The target was a restriction endonuclease from an unclassified Paenibacillus.

Target sequence: MAESKGKMYEEYIKSFFEKWGNSLSIVLSKGELEWVEKQYKIVGASGMKWSFDIAFLVRDENGQEYKFIIEAKNYRTSKLTPGEVSELAGKISEINDIAGVILISSNDLSKNSELVASHHNFECWKMPFNEGDTSYLIINKELKLIQAFDEESYNTLNRVEEEYETIITYADGRIERLNL

Starting minibinder: SLREARRVLFLLLMRALERLPEELHPRIQEIVRRAVRHAASKGSEAAQERTAKALSRFLKRLIEGGPKTEGEVRAILARSIREHPDAFAPFRGE

Co-folded model of the target and the binder:
């Protein structure tokens, strides 16, 4: 049961990067999206063949390649642990030319997990998942974006407060940053 | 932080492309790409952060204004150039 939901979550995240990876690459000044692969496998410096949930590659105008690794964890009640983040860091250390790592969880990270991830410069995203979703919700520690599925959700907008920022997401997709 | 500004910019870019006509997407993406590339070439995180924020305001205006043509996008861009000339320096003479 948990394994089946994990495979569905990985496909949900893969579909997100197939649709939006190019826009992310543009924002990061890394170029154009070339491919997205699920269950990306590569031989590390140790000779071990490592597998990552998702990878995507972008190419800039000079032909330079930038590879991004994504690990997607669908946890319902537990949180991603510092040990799990350290294990990922160990795998990443064996691979040359990794431009970035995005650690995506359906649940919050613990404070210690965030510290380890920050030490390794991993991006941490919270992406809750409901089976059958056709839209995406991304929550980070400073900002939350809730994207409505229909017009009736328009009036149930959530206000997200982080220490110094509030974002309101409307059902029509309008986003306001308060206290700017 | 630059990291936070990039996240907001990415979310707004996604929303702009979902809401606006597909024929405008290449123009919107190119505007973002050129401004971000220009800011990155300067090497300053402060410049990159300012550019990301200026782009976010531009995208918010696109979402609110609902342009249907490249001319309407250009008009909104012209306002952004006036408000943030350094961030939109590649578009001077647009």
């Amino acid at each position: 049961m948990a394994e089946s939901k994990g495979k569905m979550y990985e496909e949900y995240i893969k579909s997100f990067f197939e649709k939006w990876g190019n826009s992310l690459s543009i924002v990061l000044s890394k170029g154009e999206l070339e491919w997205v692969e699920k269950q990306y496998k590569i031989v590390g410096a140790s000779g071990m063949k490592w597998s990552f949930d998702i990878a995507f590659l972008v190419r800039d105008e000079n032909g330079q390649e930038y590879k991004f690794i994504i690990e997607a964890k669908n946890y319902r009640t537990s949180k991603l642990t510092p040990g799990e983040v350290s294990e990922l860091a160990g795998k990443i250390s064996e691979i040359n030319d990794i431009a970035g790592v995005i650690l995506i969880s359906s649940n919050d990270l613990s404070k210690n997990s965030e510290l380890v991830a920050s030490h390794h410069n991993f991006e941490c995203w919270k992406m809750p998942f409901n089976e059958g979703d056709t839209s995406y919700l991304i929550i980070n520690k400073e900002l939350k974006l809730i994207q409505a599925f229909d017009e009736e959700s328009y009036n149930t907008l959530n206000r997200v407060e982080e220490e110094y920022e509030t974002i309101i997401t409307y059902a029509d997709g309008r986003i306001e940053r308060l206290n700017l | 932080s630059l990291r936070e500004a990039r996240r907001v910019l990415f979310l707004l870019l996604m929303r702009a492309l979902e809401r606006l006509p597909e024929e405008l997407h290449p123009r919107i993406q190119e505007i973002v790409r050129r401004a971000v590339r220009h800011a990155a070439s300067k090497g300053s995180e402060a410049a990159q952060e300012r550019t990301a924020k200026a782009l976010s305001r531009f995208l918010k205006r696109l979402i609110e204004g609902g342009p249907k043509t490249e001319g309407e996008v250009r008009a909104i861009l012209a306002r952004s150039i006036r408000e943030h000339p350094d961030a939109f320096a590649p578009f001077r003479g647009e």

Every structure and binding effect described here was predicted by computation, not measured.

## Trial 1

The binder received three first-helix replacements: R to L at position 6, R to S at 7 and E to I at 18. R6 had rested on target V27, R7 had formed salt bridges with target E123 and E142, and E18 had touched target W20.

The variant scored far below the starting design, which remained the reference. No reliable complex emerged. Serine could not preserve the salt bridges, one possible cause.

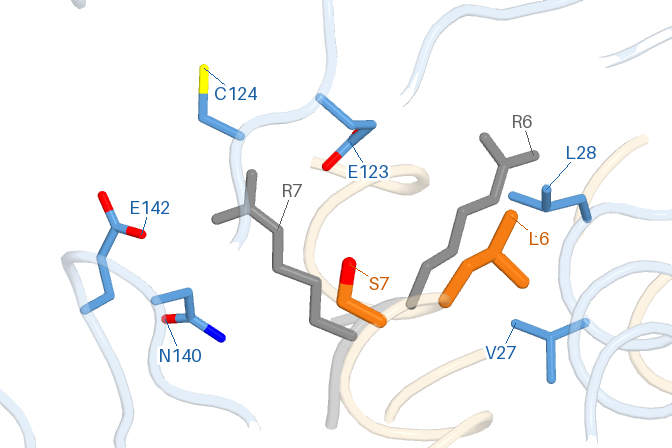
Binder R to S at 7 and R to L at 6 are overlaid near target V27, E123 and E142, with old side chains gray, new ones orange and target residues blue. Dashes in these pictures mark polar contacts in a single prediction; the text counts only contacts that most of the models share.

## Trial 2

The replacements were L to P at position 11, which had packed against target I138 and L145, and E to A at 18, beside target W20.

Predicted affinity was far lower, and the binder's placement was uncertain. Proline lacks a backbone amide hydrogen and probably disrupted the helix.

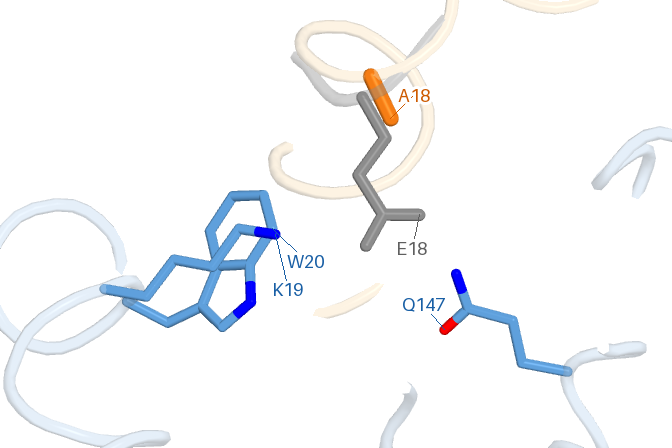
Binder E to A at 18 is overlaid near target K19 and W20.

## Trial 3

This trial combined E to R at position 4 with L to V at 11. E4 had lain against the like-charged target E142, and L11 against target I138 and L145.

The result was a much poorer predicted binder, lacking a dependable pose. Valine branches at its beta carbon and favors helices less than leucine, which may have outweighed any relief of repulsion.

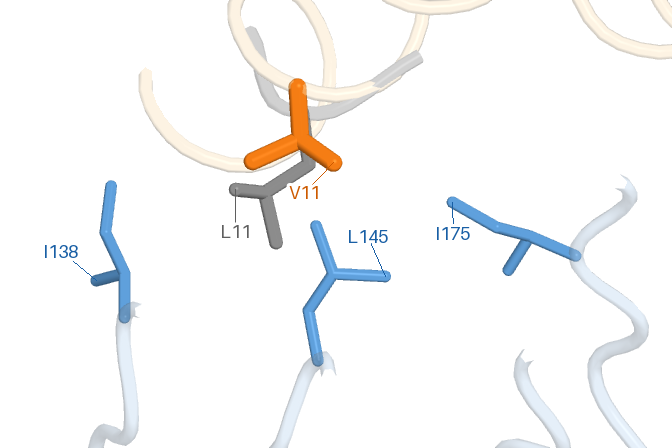
Binder L to V at 11 is overlaid near target I138 and L145.

## Trial 4

The binder took R to Q at position 3, L to I at 13 and A to I at 40. R3 had paired with target E123, L13 had contacted target S23, and A40 had grazed target S29.

It was far inferior by the score and could not be placed confidently. The lost charge or the beta-branched residues in helices could have been responsible.

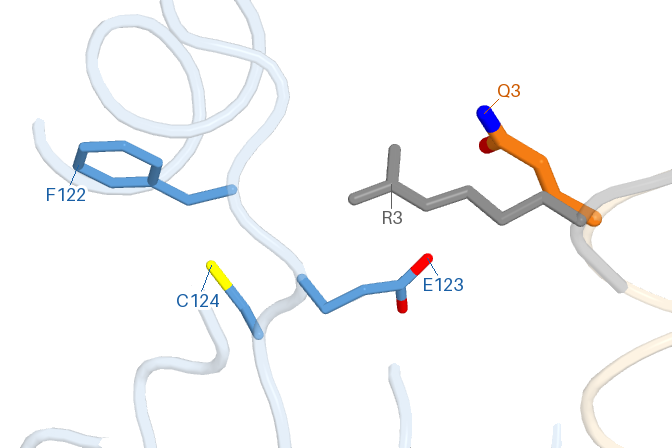
Binder R to Q at 3 is overlaid near target F122 and E123.

## Trial 5

Here the replacements were R to K at position 6, E to R at 18 and R to M at 33. R6 and E18 had touched target V27 and W20, respectively, while second-helix R33 had lain on target I26 and paired with target E32.

Binding was predicted to be much weaker, with no trustworthy pose. Methionine could not keep the salt bridge, and R18 may have been repelled by target K19.

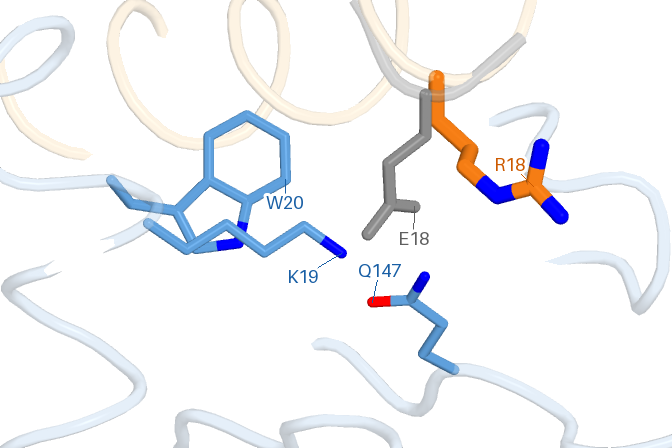
Binder E to R at 18 is overlaid near target K19 and W20.

## Trial 6

R to S at position 6 accompanied E to Y at 18, changing the residues that had met target V27 and W20.

This pair scored far below the reference and left the binding geometry unresolved. Serine probably covered valine less well than arginine's long stem had, though the replacements were not tested separately.

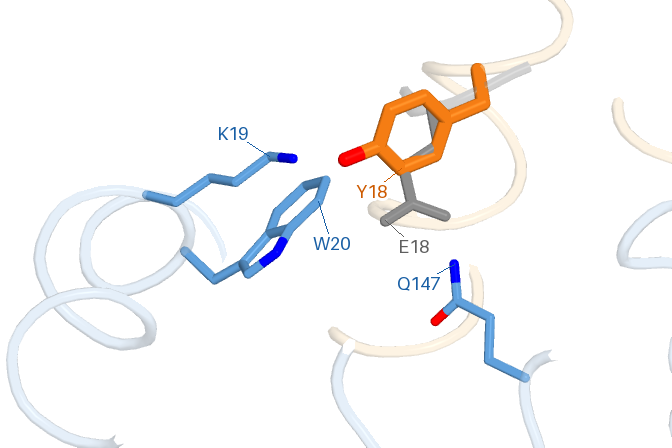
Binder E to Y at 18 is overlaid near target K19 and W20.

## Trial 7

The replacements were R to I at position 6, L to Y at 9 and R to Q at 15. R6 and L9 had both packed against target V27, whereas R15 had only brushed target Q147.

Predicted affinity was much lower, and no convincing complex formed. Reshaping both neighbors of target V27 may have spoiled their fit.

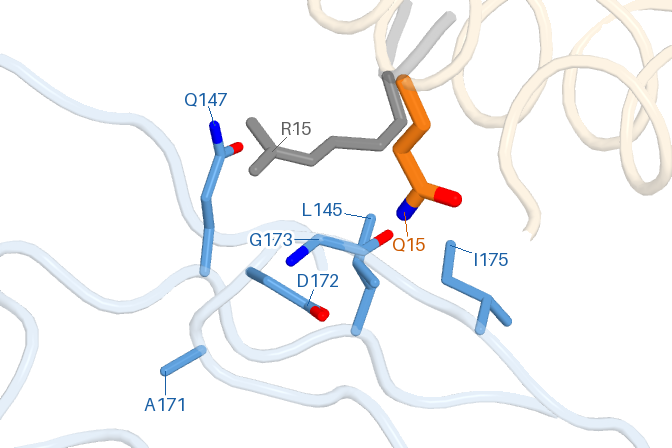
Binder R to Q at 15 is overlaid near target L145, Q147 and I175.

## Trial 8

V to E at position 8 was paired with R to A at 15. V8 had packed against target L143, and R15 had grazed target Q147.

The variant was a better predicted binder and became the reference. In its shifted pose, E8 only skimmed target L143, A15 lightly met target Q147, I167, T169 and I175, and binder I63 reached target I175. The small alanine may have let the helix settle against these strands, although neither replacement was isolated.

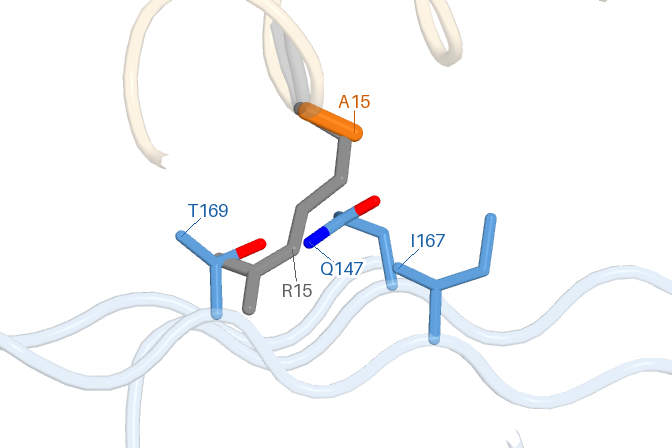
Binder R to A at 15 is shown in the new pose near target Q147, I167 and T169.

## Trial 9

The new reference received Q to F at position 29, which had rested on target I26, and K to A at third-helix position 60, which had grazed target E165.

It was predicted to bind far more weakly. The binder adopted a different pose, with F29 against target S25, L145, I167 and I175, and A60 without a lasting contact. The rigid ring may have fitted poorly at the original site.

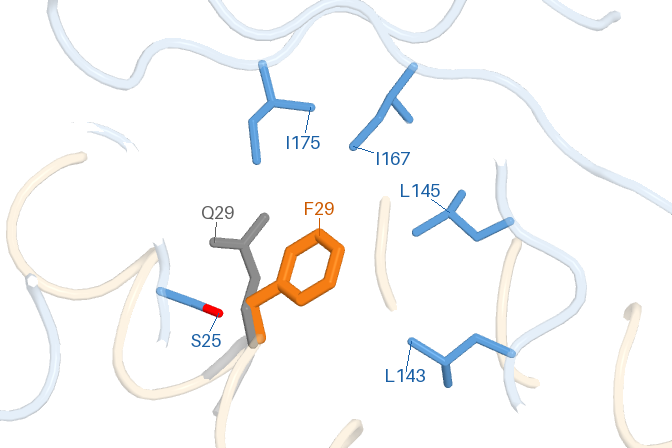
Binder Q to F at 29 is shown in the new pose near target S25, L145, I167 and I175.

## Trial 10

This trial joined R to Q at position 3 with L to M at 12. R3 had hydrogen-bonded to the backbone of target F122 and paired with target E123, while L12 had brushed target I167.

The variant scored below the reference. The pose shifted, Q3 only grazed target E123, and M12 found no steady partner. Binder M14 also lost target F149, and binder I63 lost target I175. Weaker anchoring at position 3 may have loosened this packing.

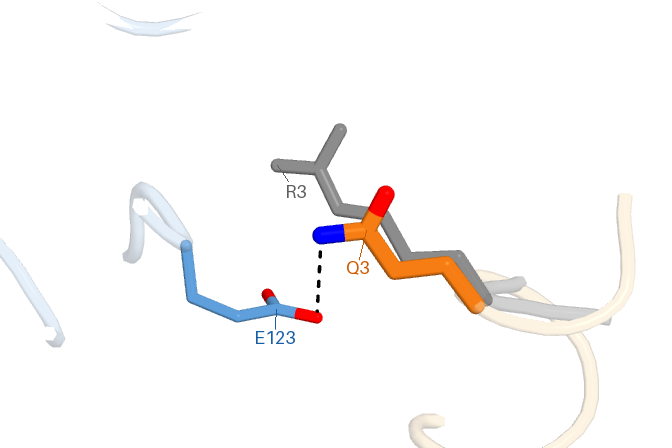
Binder R to Q at 3 is shown in the new pose beside target E123.

## Trial 11

The replacements were E to R at position 4, still close to the acidic target E142, and Q to M at 29, against target I26.

Predicted affinity was higher, and both were carried forward. R4 hydrogen-bonded to the backbone of target L143, and M29 packed against target N22 and I26, although binder R3 lost its salt bridge with target E123. Relief of repulsion and a flexible nonpolar contact plausibly helped. The same arginine had appeared in trial 3, suggesting that the valine or the earlier background had been the difficulty there.

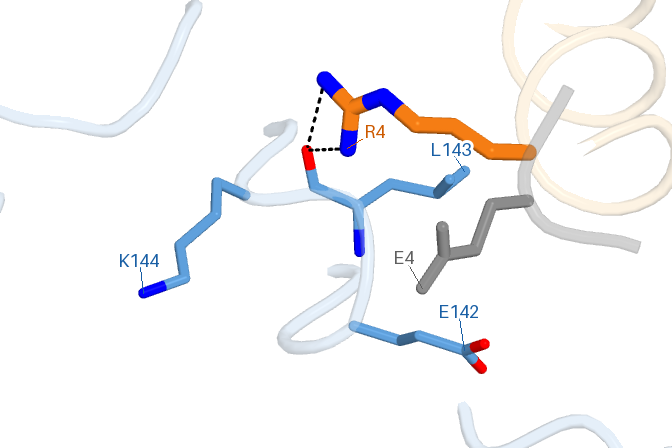
Binder E to R at 4 is shown near target E142, L143 and K144.

## Trial 12

M to P at position 14 came with M to F at 29. M14 had nestled against target F16, W20 and F149, and M29 against target N22 and I26.

The design was a far poorer predicted binder, with no reliable placement. Proline probably distorted the helix and sacrificed the aromatic packing, while F29 had already accompanied a large decline.

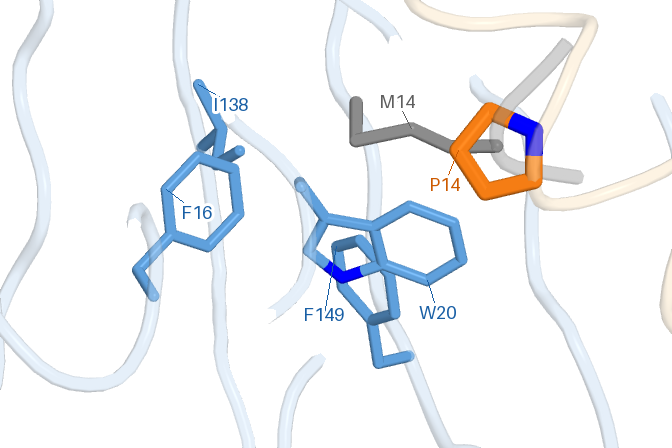
Binder M to P at 14 is overlaid near target F16, W20 and F149.

## Trial 13

The binder took L to I at positions 11 and 17, and R to I at 19. The old residues had touched target Q147, W20 and G173, respectively.

The variant was inferior by the score. I11 met target I167, I17 stayed on target W20, I19 met target I175, and binder R3 regained its salt bridge with target E123. These contacts did not explain the decline, but several beta-branched residues may have destabilized the helix.

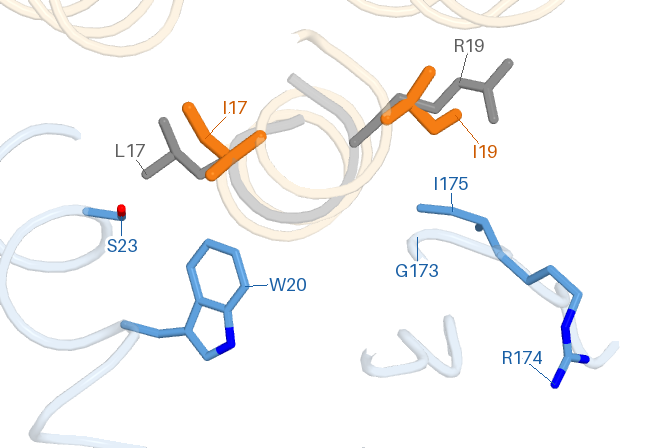
Binder R to I at 19 and L to I at 17 are shown near target W20, G173 and I175.

## Trial 14

The replacements were R to E at position 3, E to R at 8 and V to W at 32. R3 had lightly touched target F122, E123 and E142, E8 had sat near the like-charged target E165, and V32 had grazed target I26 and V27.

Binding was predicted to be far weaker, and the pose was uncertain. E3 probably faced repulsion from the target's glutamates, and W32 may have been too bulky.

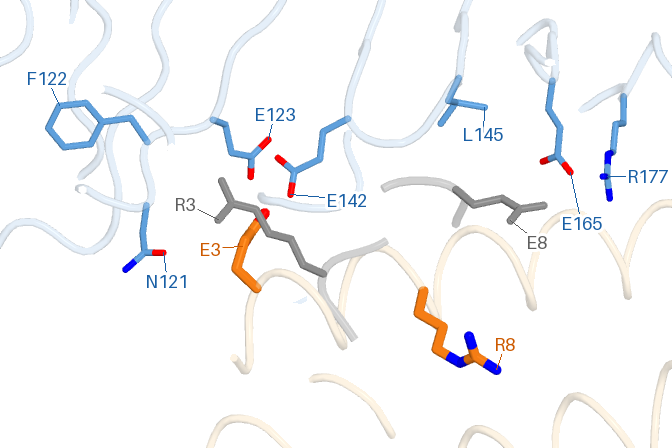
Binder R to E at 3 and E to R at 8 are shown near target E123, E142, E165 and R177.

## Trial 15

This trial combined L to A at position 11, L to W at 12 and I to M at 63. L11 had packed against target Q147, L12 had skimmed target I167 and R177, and I63 had rested on target I175.

The variant scored above the reference and replaced it. W12 packed against target I167, I175 and R177, while A11 lightly touched target L145, Q147 and I167. M63 kept target I175, and binder M14 gained target Q147. The broad indole probably covered the strand surface better, with helix-favoring alanine making room, though individual contributions were not separated.

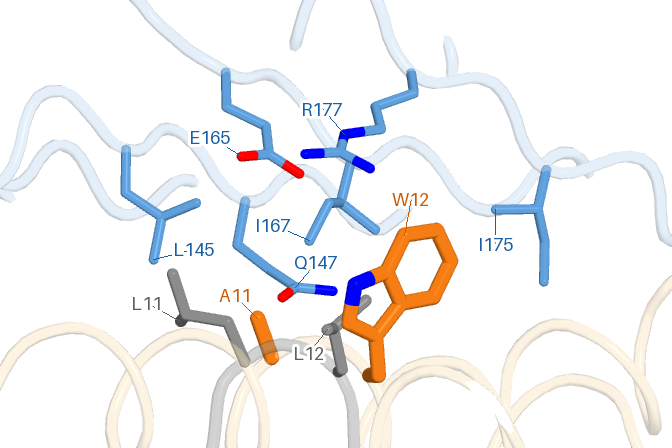
Binder L to W at 12 and L to A at 11 are shown near target Q147, I167, I175 and R177.

## Trial 16

M to L at position 14 was paired with A to K at 15. M14 had contacted target F16, W20, Q147 and F149, and A15 had lain lightly against target Q147, I167, T169 and I175.

Predicted affinity was far lower, without a credible pose. Lysine may have crowded the space that alanine fitted, and leucine may have lacked methionine's reach.

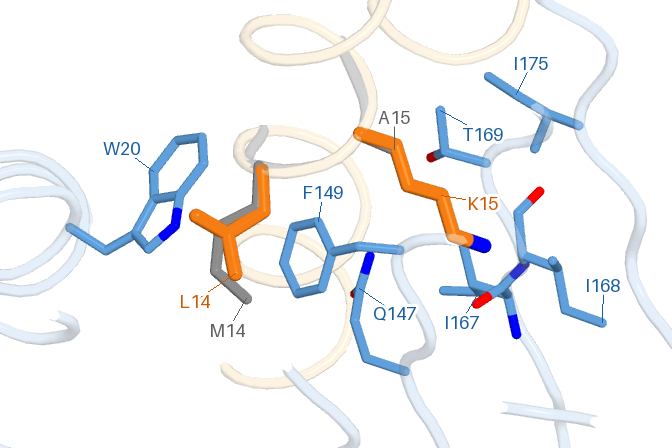
Binder M to L at 14 and A to K at 15 are overlaid near target W20, F149, I167 and T169.

## Trial 17

The replacements were R to K at position 4 and L to A at 13. R4 had packed against target L143, hydrogen-bonded to its backbone and paired with target E165. L13 had rested on target S23.

The variant was far inferior by the score and had no dependable placement. Lysine kept the charge but perhaps not arginine's hydrogen-bond geometry, and alanine probably left a gap.

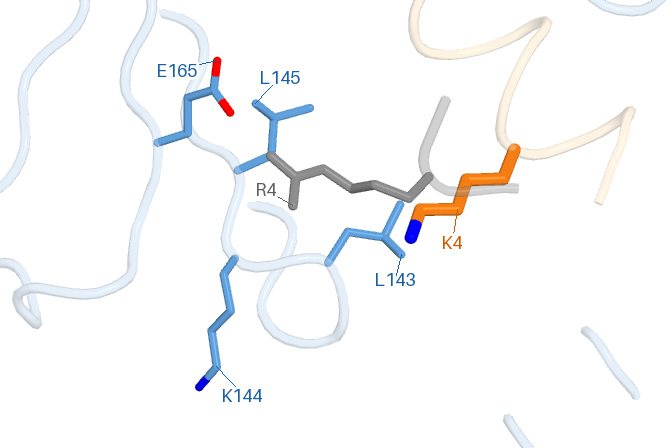
Binder R to K at 4 is overlaid near target L143 and E165.

## The final design

The best design came from trial 15 and retained the replacements of trials 8 and 11. It scored far above the start, with a confidently predicted interface.

Final sequence: SLRRARRELFAWLMAALERLPEELHPRIMEIVRRAVRHAASKGSEAAQERTAKALSRFLKRLMEGGPKTEGEVRAILARSIREHPDAFAPFRGE

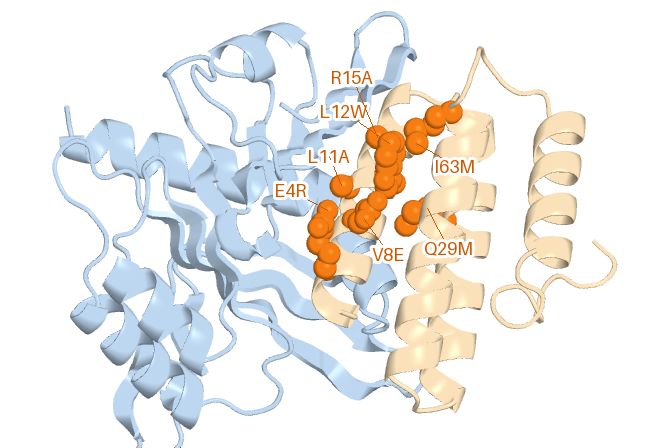
The final complex shows the target in pale blue and the binder in pale orange, with side chains that differ from the start as orange spheres.

The predictions favored an interface carried mainly by the binder's first helix. Arginines at binder positions 3, 4 and 7 paired with target E142, E165 and E123, respectively, and binder E8 and E18 paired with target R177 and K19. Binder F10, M14 and L17 supplied nonpolar packing around target W20, while binder R6, L9 and L13 covered target V27 and S23.

Against the target's strands, the predictions favored small residues at binder positions 11 and 15, with a large aromatic at 12 and methionine at 63 meeting target I175. In the second helix, flexible M29 suited target I26, and binder R33 and R37 paired with target E32 and E61.

The predictions disfavored proline or added beta-branched residues in the first helix, phenylalanine at 29, and removal of the arginines at 3, 4, 6 and 7 or the glutamate at 18. Because every trial combined replacements, these preferences remained inferences about individual positions.